The surface this nanobody covers in the models is mostly loop, with a little helix and strand, and it mixes charged side chains with hydrophobic ones. It belongs to the molybdopterin synthase subunit MoaD from Micromonosporaceae.

Target sequence: MVTVLLSAGWAHRGQRRFVCPEGTVRDIIREFVATYPAYRRRLLDSAGEPLTYYNVYLDGVLVENADRARVWVGSDSTVAIVPPLAGG

Starting nanobody: EVQLVESGGGLVQPGGSLTLSCAASGFTVRDYGMAWYRQAPGKKRELVAGIATDGRTKYDDSVKGRFTISRDNAKNSVYLQMNSLRAEDTAVYYCARPRTRRDPGELIVWGQGTLVTVSS

Every structure and outcome here is computed, and none is measured in an assay. Residues are numbered sequentially along each chain, with no antibody numbering scheme. Each mutant makes one swap in the current lead, initially the starting nanobody, which cannot be placed on the target with confidence.

Would ordering Gly33Met, in CDR1, give you a better predicted binder than you have now?

Prediction: No, a worse one. Methionine adds bulk where there was no side chain, but neither version has a reliable pose, so contacts cannot explain the loss.

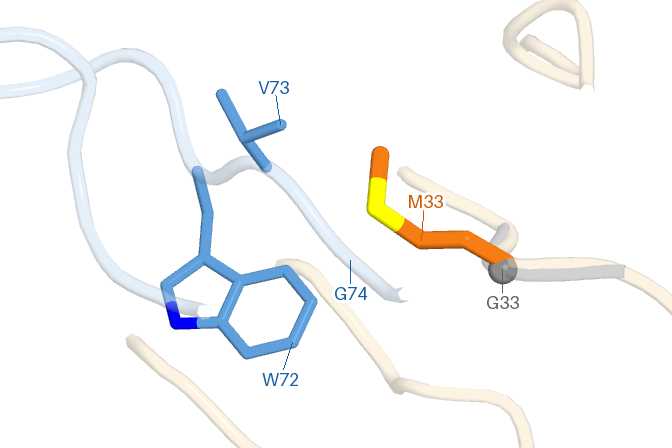
Gly33Met near target Trp72, Val73 and Gly74, with the old binder overlaid on the new pose, the old residue gray, the new orange and the target's blue. Each close-up shows one of several predicted models, with close polar atoms joined by dashes; some don't hold up in repeat predictions, and the text doesn't count them.

Judge the CDR3 mutant Arg101Glu: does predicted binding drop?

Prediction: Yes, it drops. The swap reverses a charge, though with both placements uncertain, no particular repulsion can be blamed.

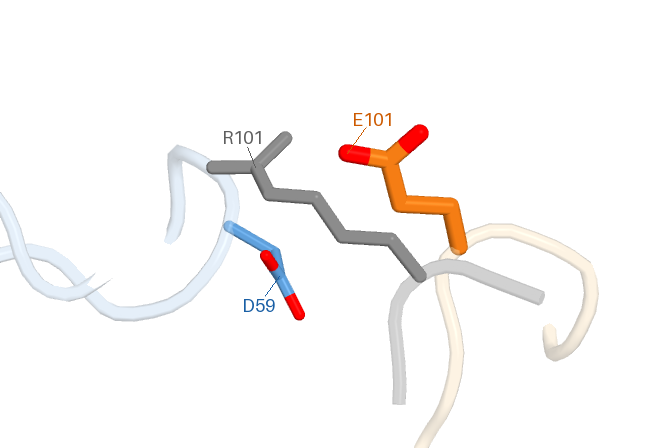
Arg101Glu near target Asp59, with the old binder overlaid on the new pose.

Should Arg99Pro, also in CDR3, be considered a downgrade from the current lead?

Prediction: Yes, a downgrade. Proline removes a positive charge and restricts the backbone. Either could matter, but the pose remains unresolved.

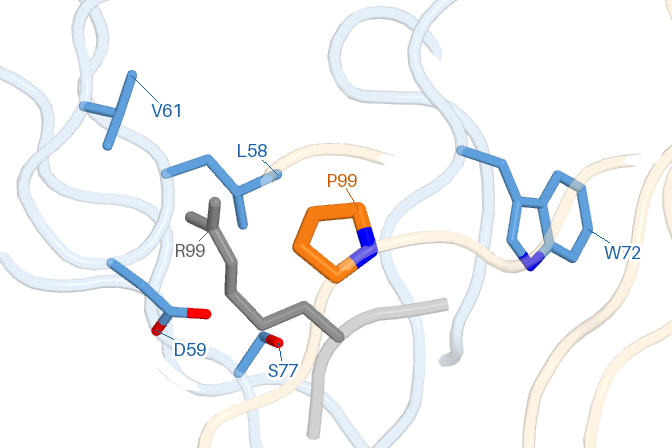
Arg99Pro with target Leu58, Asp59, Val61 and Trp72.

Does Asp31Tyr, in CDR1, weaken or strengthen modelled binding?

Prediction: It weakens it. A large aromatic ring replaces a small acid, and there are no trustworthy contacts to say why that hurts.

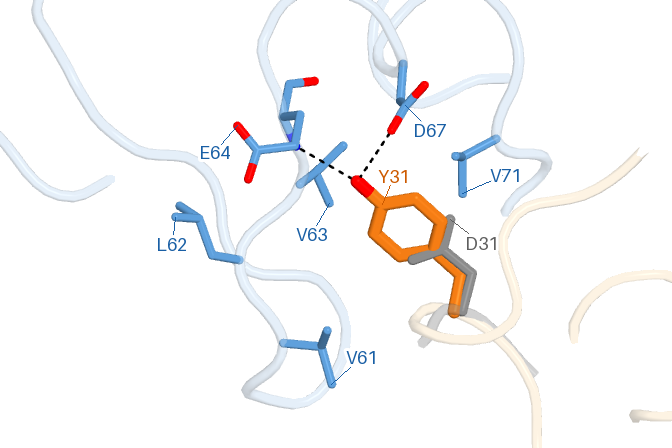
Asp31Tyr near target Val61, Leu62, Val63 and Val71, with the old binder overlaid on the new pose.

Would Arg56Ile, in CDR2, give you a better predicted binder?

Prediction: No, an equivalent one. Trading a charge for a branched hydrocarbon leaves the placement uncertain, and the swap is set aside.

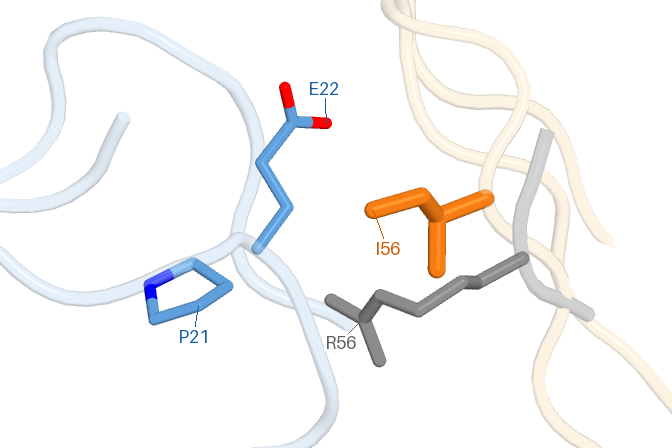
Arg56Ile with target Pro21 and Glu22.

Consider Thr53Ser, in CDR2: does computed binding fall?

Prediction: No, it holds steady. This mutant does have a defined pose, with Ser53 hydrogen bonding to target Glu22 through both backbone and side chain. Serine keeps threonine's hydroxyl, which may explain the tie. The current lead retains Thr53.

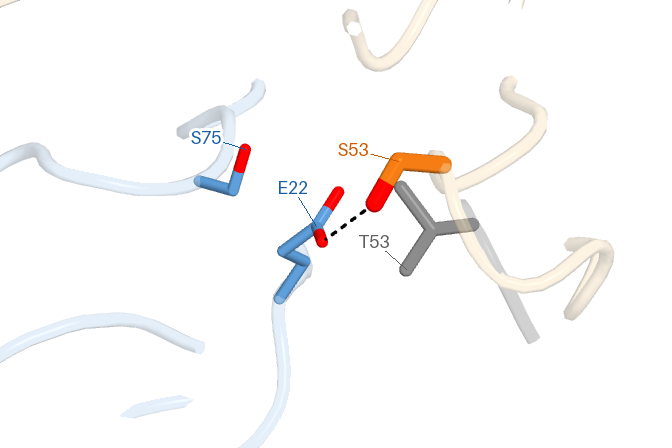
Thr53Ser with target Glu22 and Ser75.

Is Arg99Lys a step down from the current lead?

Prediction: No, essentially a lateral move, so arginine stays. Neither pose is dependable, but the contrast with proline suggests that a long, positive side chain suits this position.

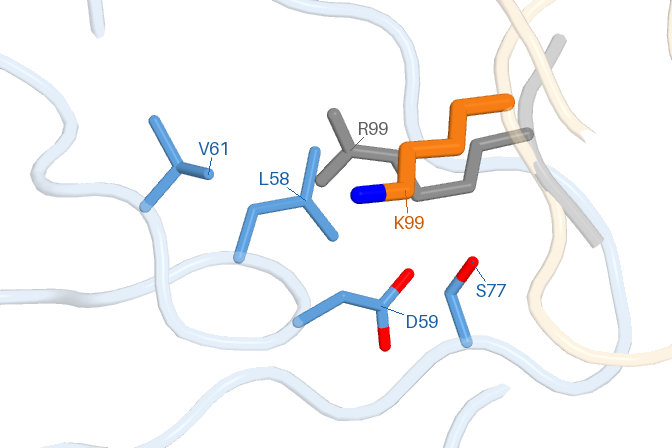
Arg99Lys with target Leu58, Asp59 and Val61.

Does Asp103Glu, in CDR3, weaken or strengthen predicted binding?

Prediction: It strengthens it, and this mutant becomes the current lead. The nanobody now takes a defined pose, yet Glu103 makes no consistent contact with the target. The extra methylene may act indirectly, perhaps through the shape of the loop.

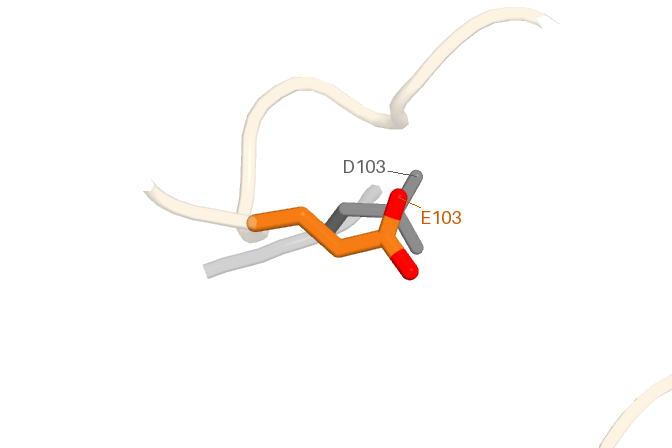
Asp103Glu, with the old binder overlaid on the new pose and no target residue close enough to draw.

Would ordering Gly33Trp get you a better predicted binder?

Prediction: No, a far worse one. In the current lead, Gly33 just grazes target Glu22 and Trp72, and with tryptophan the pose becomes unreliable. Since methionine also loses here, there is probably little room for a large side chain.

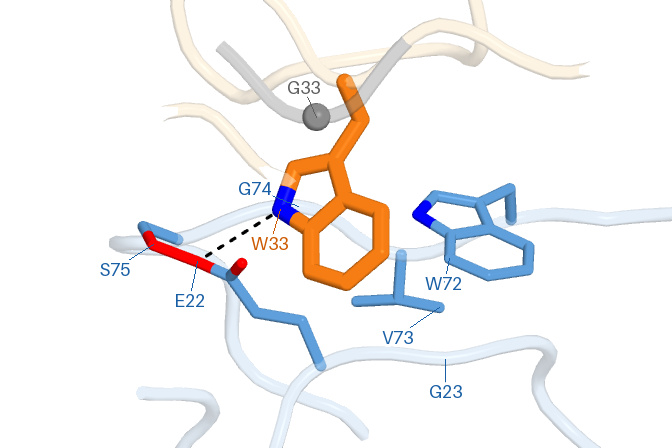
Gly33Trp with target Glu22, Trp72, Val73 and Gly74.

Judge the Thr53Tyr mutant: does modelled binding drop?

Prediction: Yes, sharply. Thr53 rests against target Glu22 and hydrogen bonds to it through backbone and side chain, whereas the mutant has no settled placement. Tyrosine also has a hydroxyl, but its bulky ring probably holds it too far out.

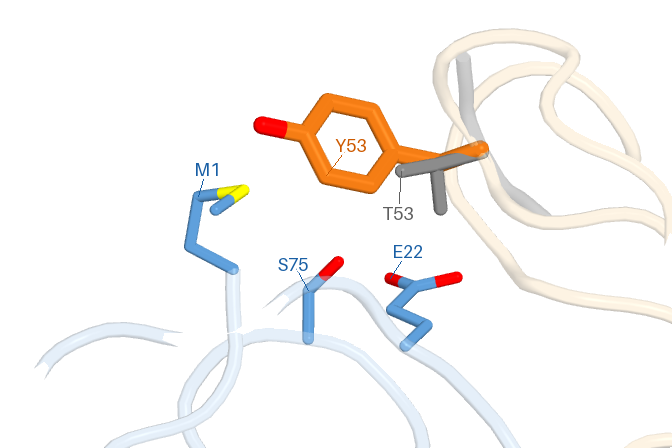
Thr53Tyr with target Met1, Glu22 and Ser75.

Should Arg99Ile count as a downgrade?

Prediction: Yes, a downgrade. Arg99 only brushes target Leu58, Asp59 and Val61, yet isoleucine leaves the pose in doubt. With lysine tolerated and proline also disfavored, a flexible positive side chain near the acidic Asp59 may be what counts.

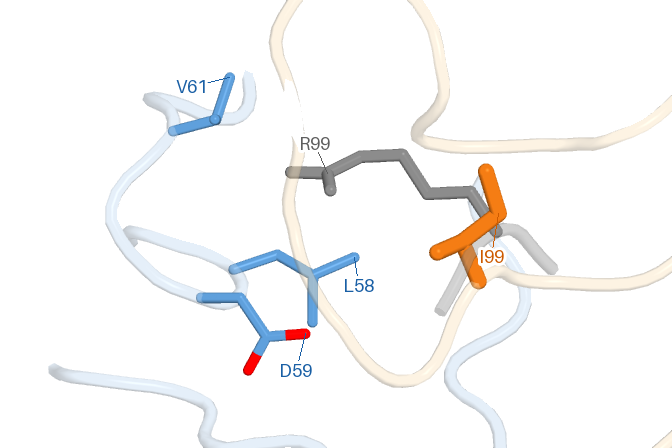
Arg99Ile with target Leu58, Asp59 and Val61.

Does Thr53Val weaken or strengthen computed binding?

Prediction: It weakens it. Valine has nearly threonine's shape but no hydroxyl to offer target Glu22, and the defined pose is lost. Taken with serine and tyrosine, this points to a need for a hydroxyl on a small side chain.

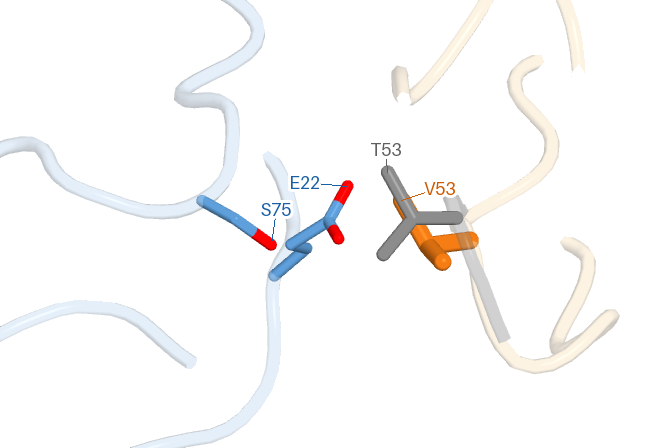
Thr53Val with target Glu22 and Ser75.

Would Leu107Phe, in CDR3, give you a better predicted binder?

Prediction: Yes, a better one, and the swap is carried forward. Leu107 lies against target Leu58, Val61 and Val71. Phenylalanine keeps those contacts and also reaches Val63, so its broader ring seems to cover this hydrophobic patch more fully.

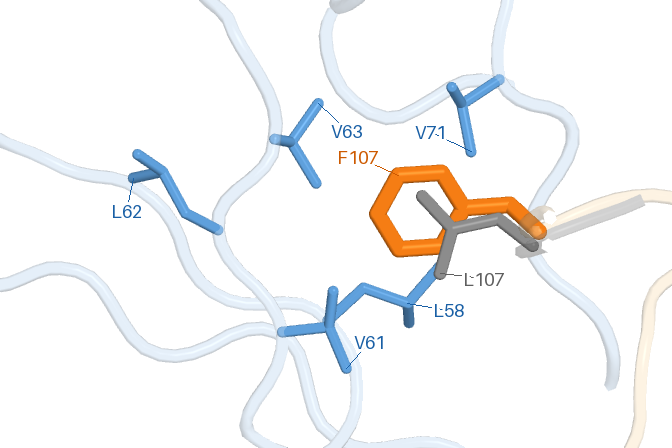
Leu107Phe with target Leu58, Val61, Val63 and Val71.

Take Asp54Arg, in CDR2: does predicted binding decline?

Prediction: No, it holds steady, and Asp54 stays. You might expect a positive charge to help near target Glu22, but either residue only skims it and no salt bridge forms. The binder's Thr53 also loses its packing against Glu22, which may offset any benefit.

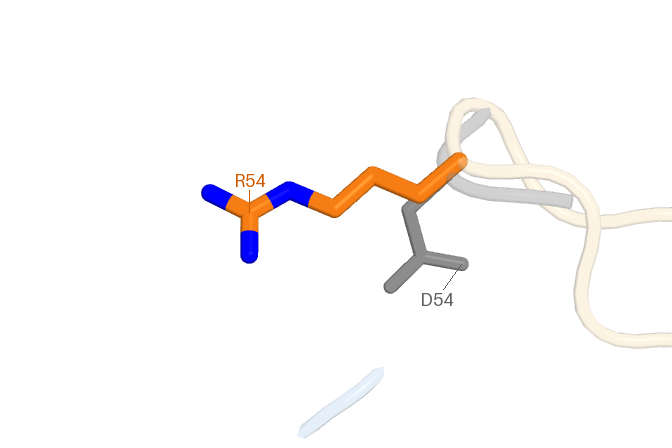
Asp54Arg, with no target residue close enough to draw.

Is Ala35Ile, in CDR1, a downgrade from the current lead?

Prediction: No, an upgrade, and it is kept. Alanine scarcely reaches target Trp72, while isoleucine packs against it. The larger hydrophobic side chain plausibly fills a gap beside the tryptophan.

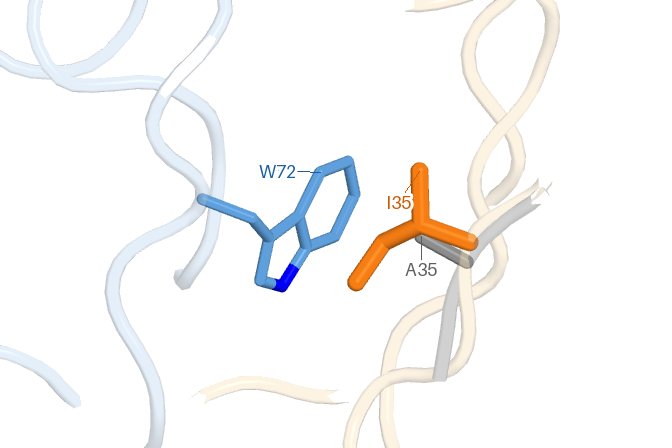
Ala35Ile with target Trp72.

Does Phe107Tyr weaken or strengthen modelled binding?

Prediction: It weakens it, so Phe107 stays. Tyrosine keeps the contacts with target Leu58, Val61, Val63 and Val71, and even adds a hydrogen bond to the backbone of Leu62. That bond may not repay the cost of stripping water from a hydroxyl in such a nonpolar spot.

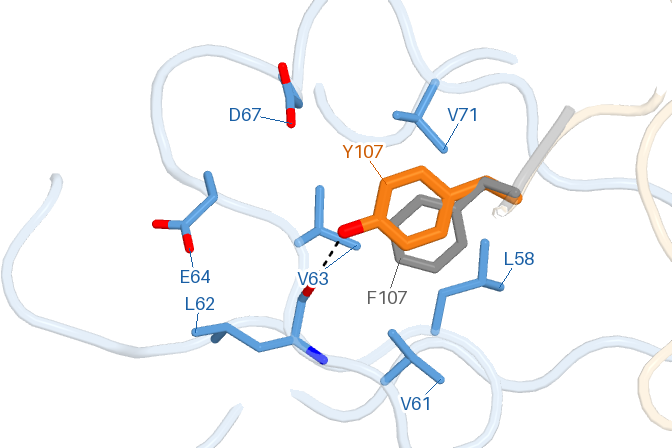
Phe107Tyr with target Leu58, Val61, Leu62, Val63 and Val71.

Would ordering Ile108Leu, in CDR3, give you a better predicted binder?

Prediction: Yes, a better one, and it becomes the current lead. Moving the side chain's branch exchanges a glancing contact with target Arg70 for an equally faint one with Trp72. These contacts do not explain the gain.

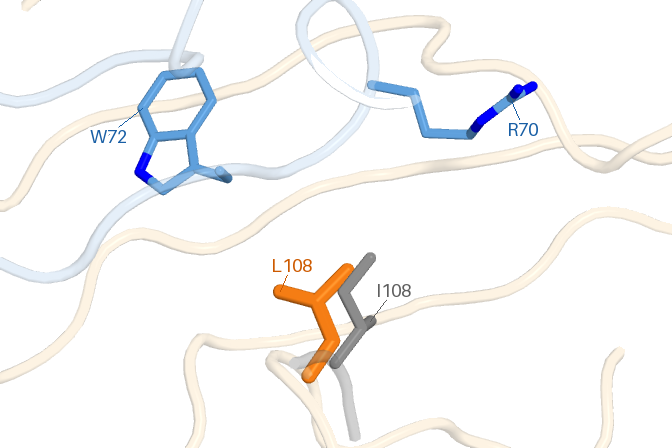
Ile108Leu with target Arg70 and Trp72.

The best design overall carries Ala35Ile, Asp103Glu, Leu107Phe and Ile108Leu. It is predicted to be far better than the start, and its interface is modelled with confidence.

Final nanobody: EVQLVESGGGLVQPGGSLTLSCAASGFTVRDYGMIWYRQAPGKKRELVAGIATDGRTKYDDSVKGRFTISRDNAKNSVYLQMNSLRAEDTAVYYCARPRTRREPGEFLVWGQGTLVTVSS

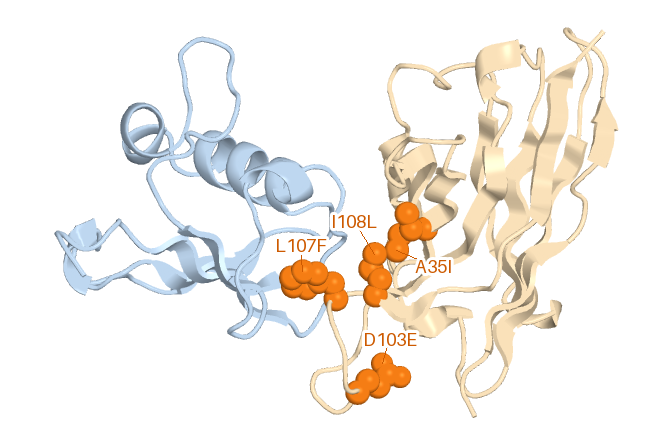
The whole final complex, with the target pale blue, the binder pale orange and the side chains that differ from the start as orange spheres.

The predictions favor a binder that fits nonpolar side chains to two hydrophobic features of this target. Phenylalanine at binder position 107 covers target Leu58, Val61, Val63 and Val71, while isoleucine at 35 joins the binder's Pro98 and Lys58 around target Trp72.

Polar contacts complete the modelled site. Binder position 53 does best with a small hydroxyl side chain, threonine or serine, facing target Glu22. The binder's Lys58 forms a salt bridge with target Asp27, and its framework residues Tyr37 and Arg45 hydrogen bond to target Arg70, though no swap tests these.

Elsewhere in the binder, the predictions favor glycine at 33, arginine or lysine at 99, and arginine at 101, which lies against target Asp59. They also favor Glu103 and Leu108, for reasons that remain unclear. They argue against bulk at 33, tyrosine or valine at 53, proline or isoleucine at 99, glutamate at 101, and tyrosine at 31 or 107, even though tyrosine at 107 gains a hydrogen bond.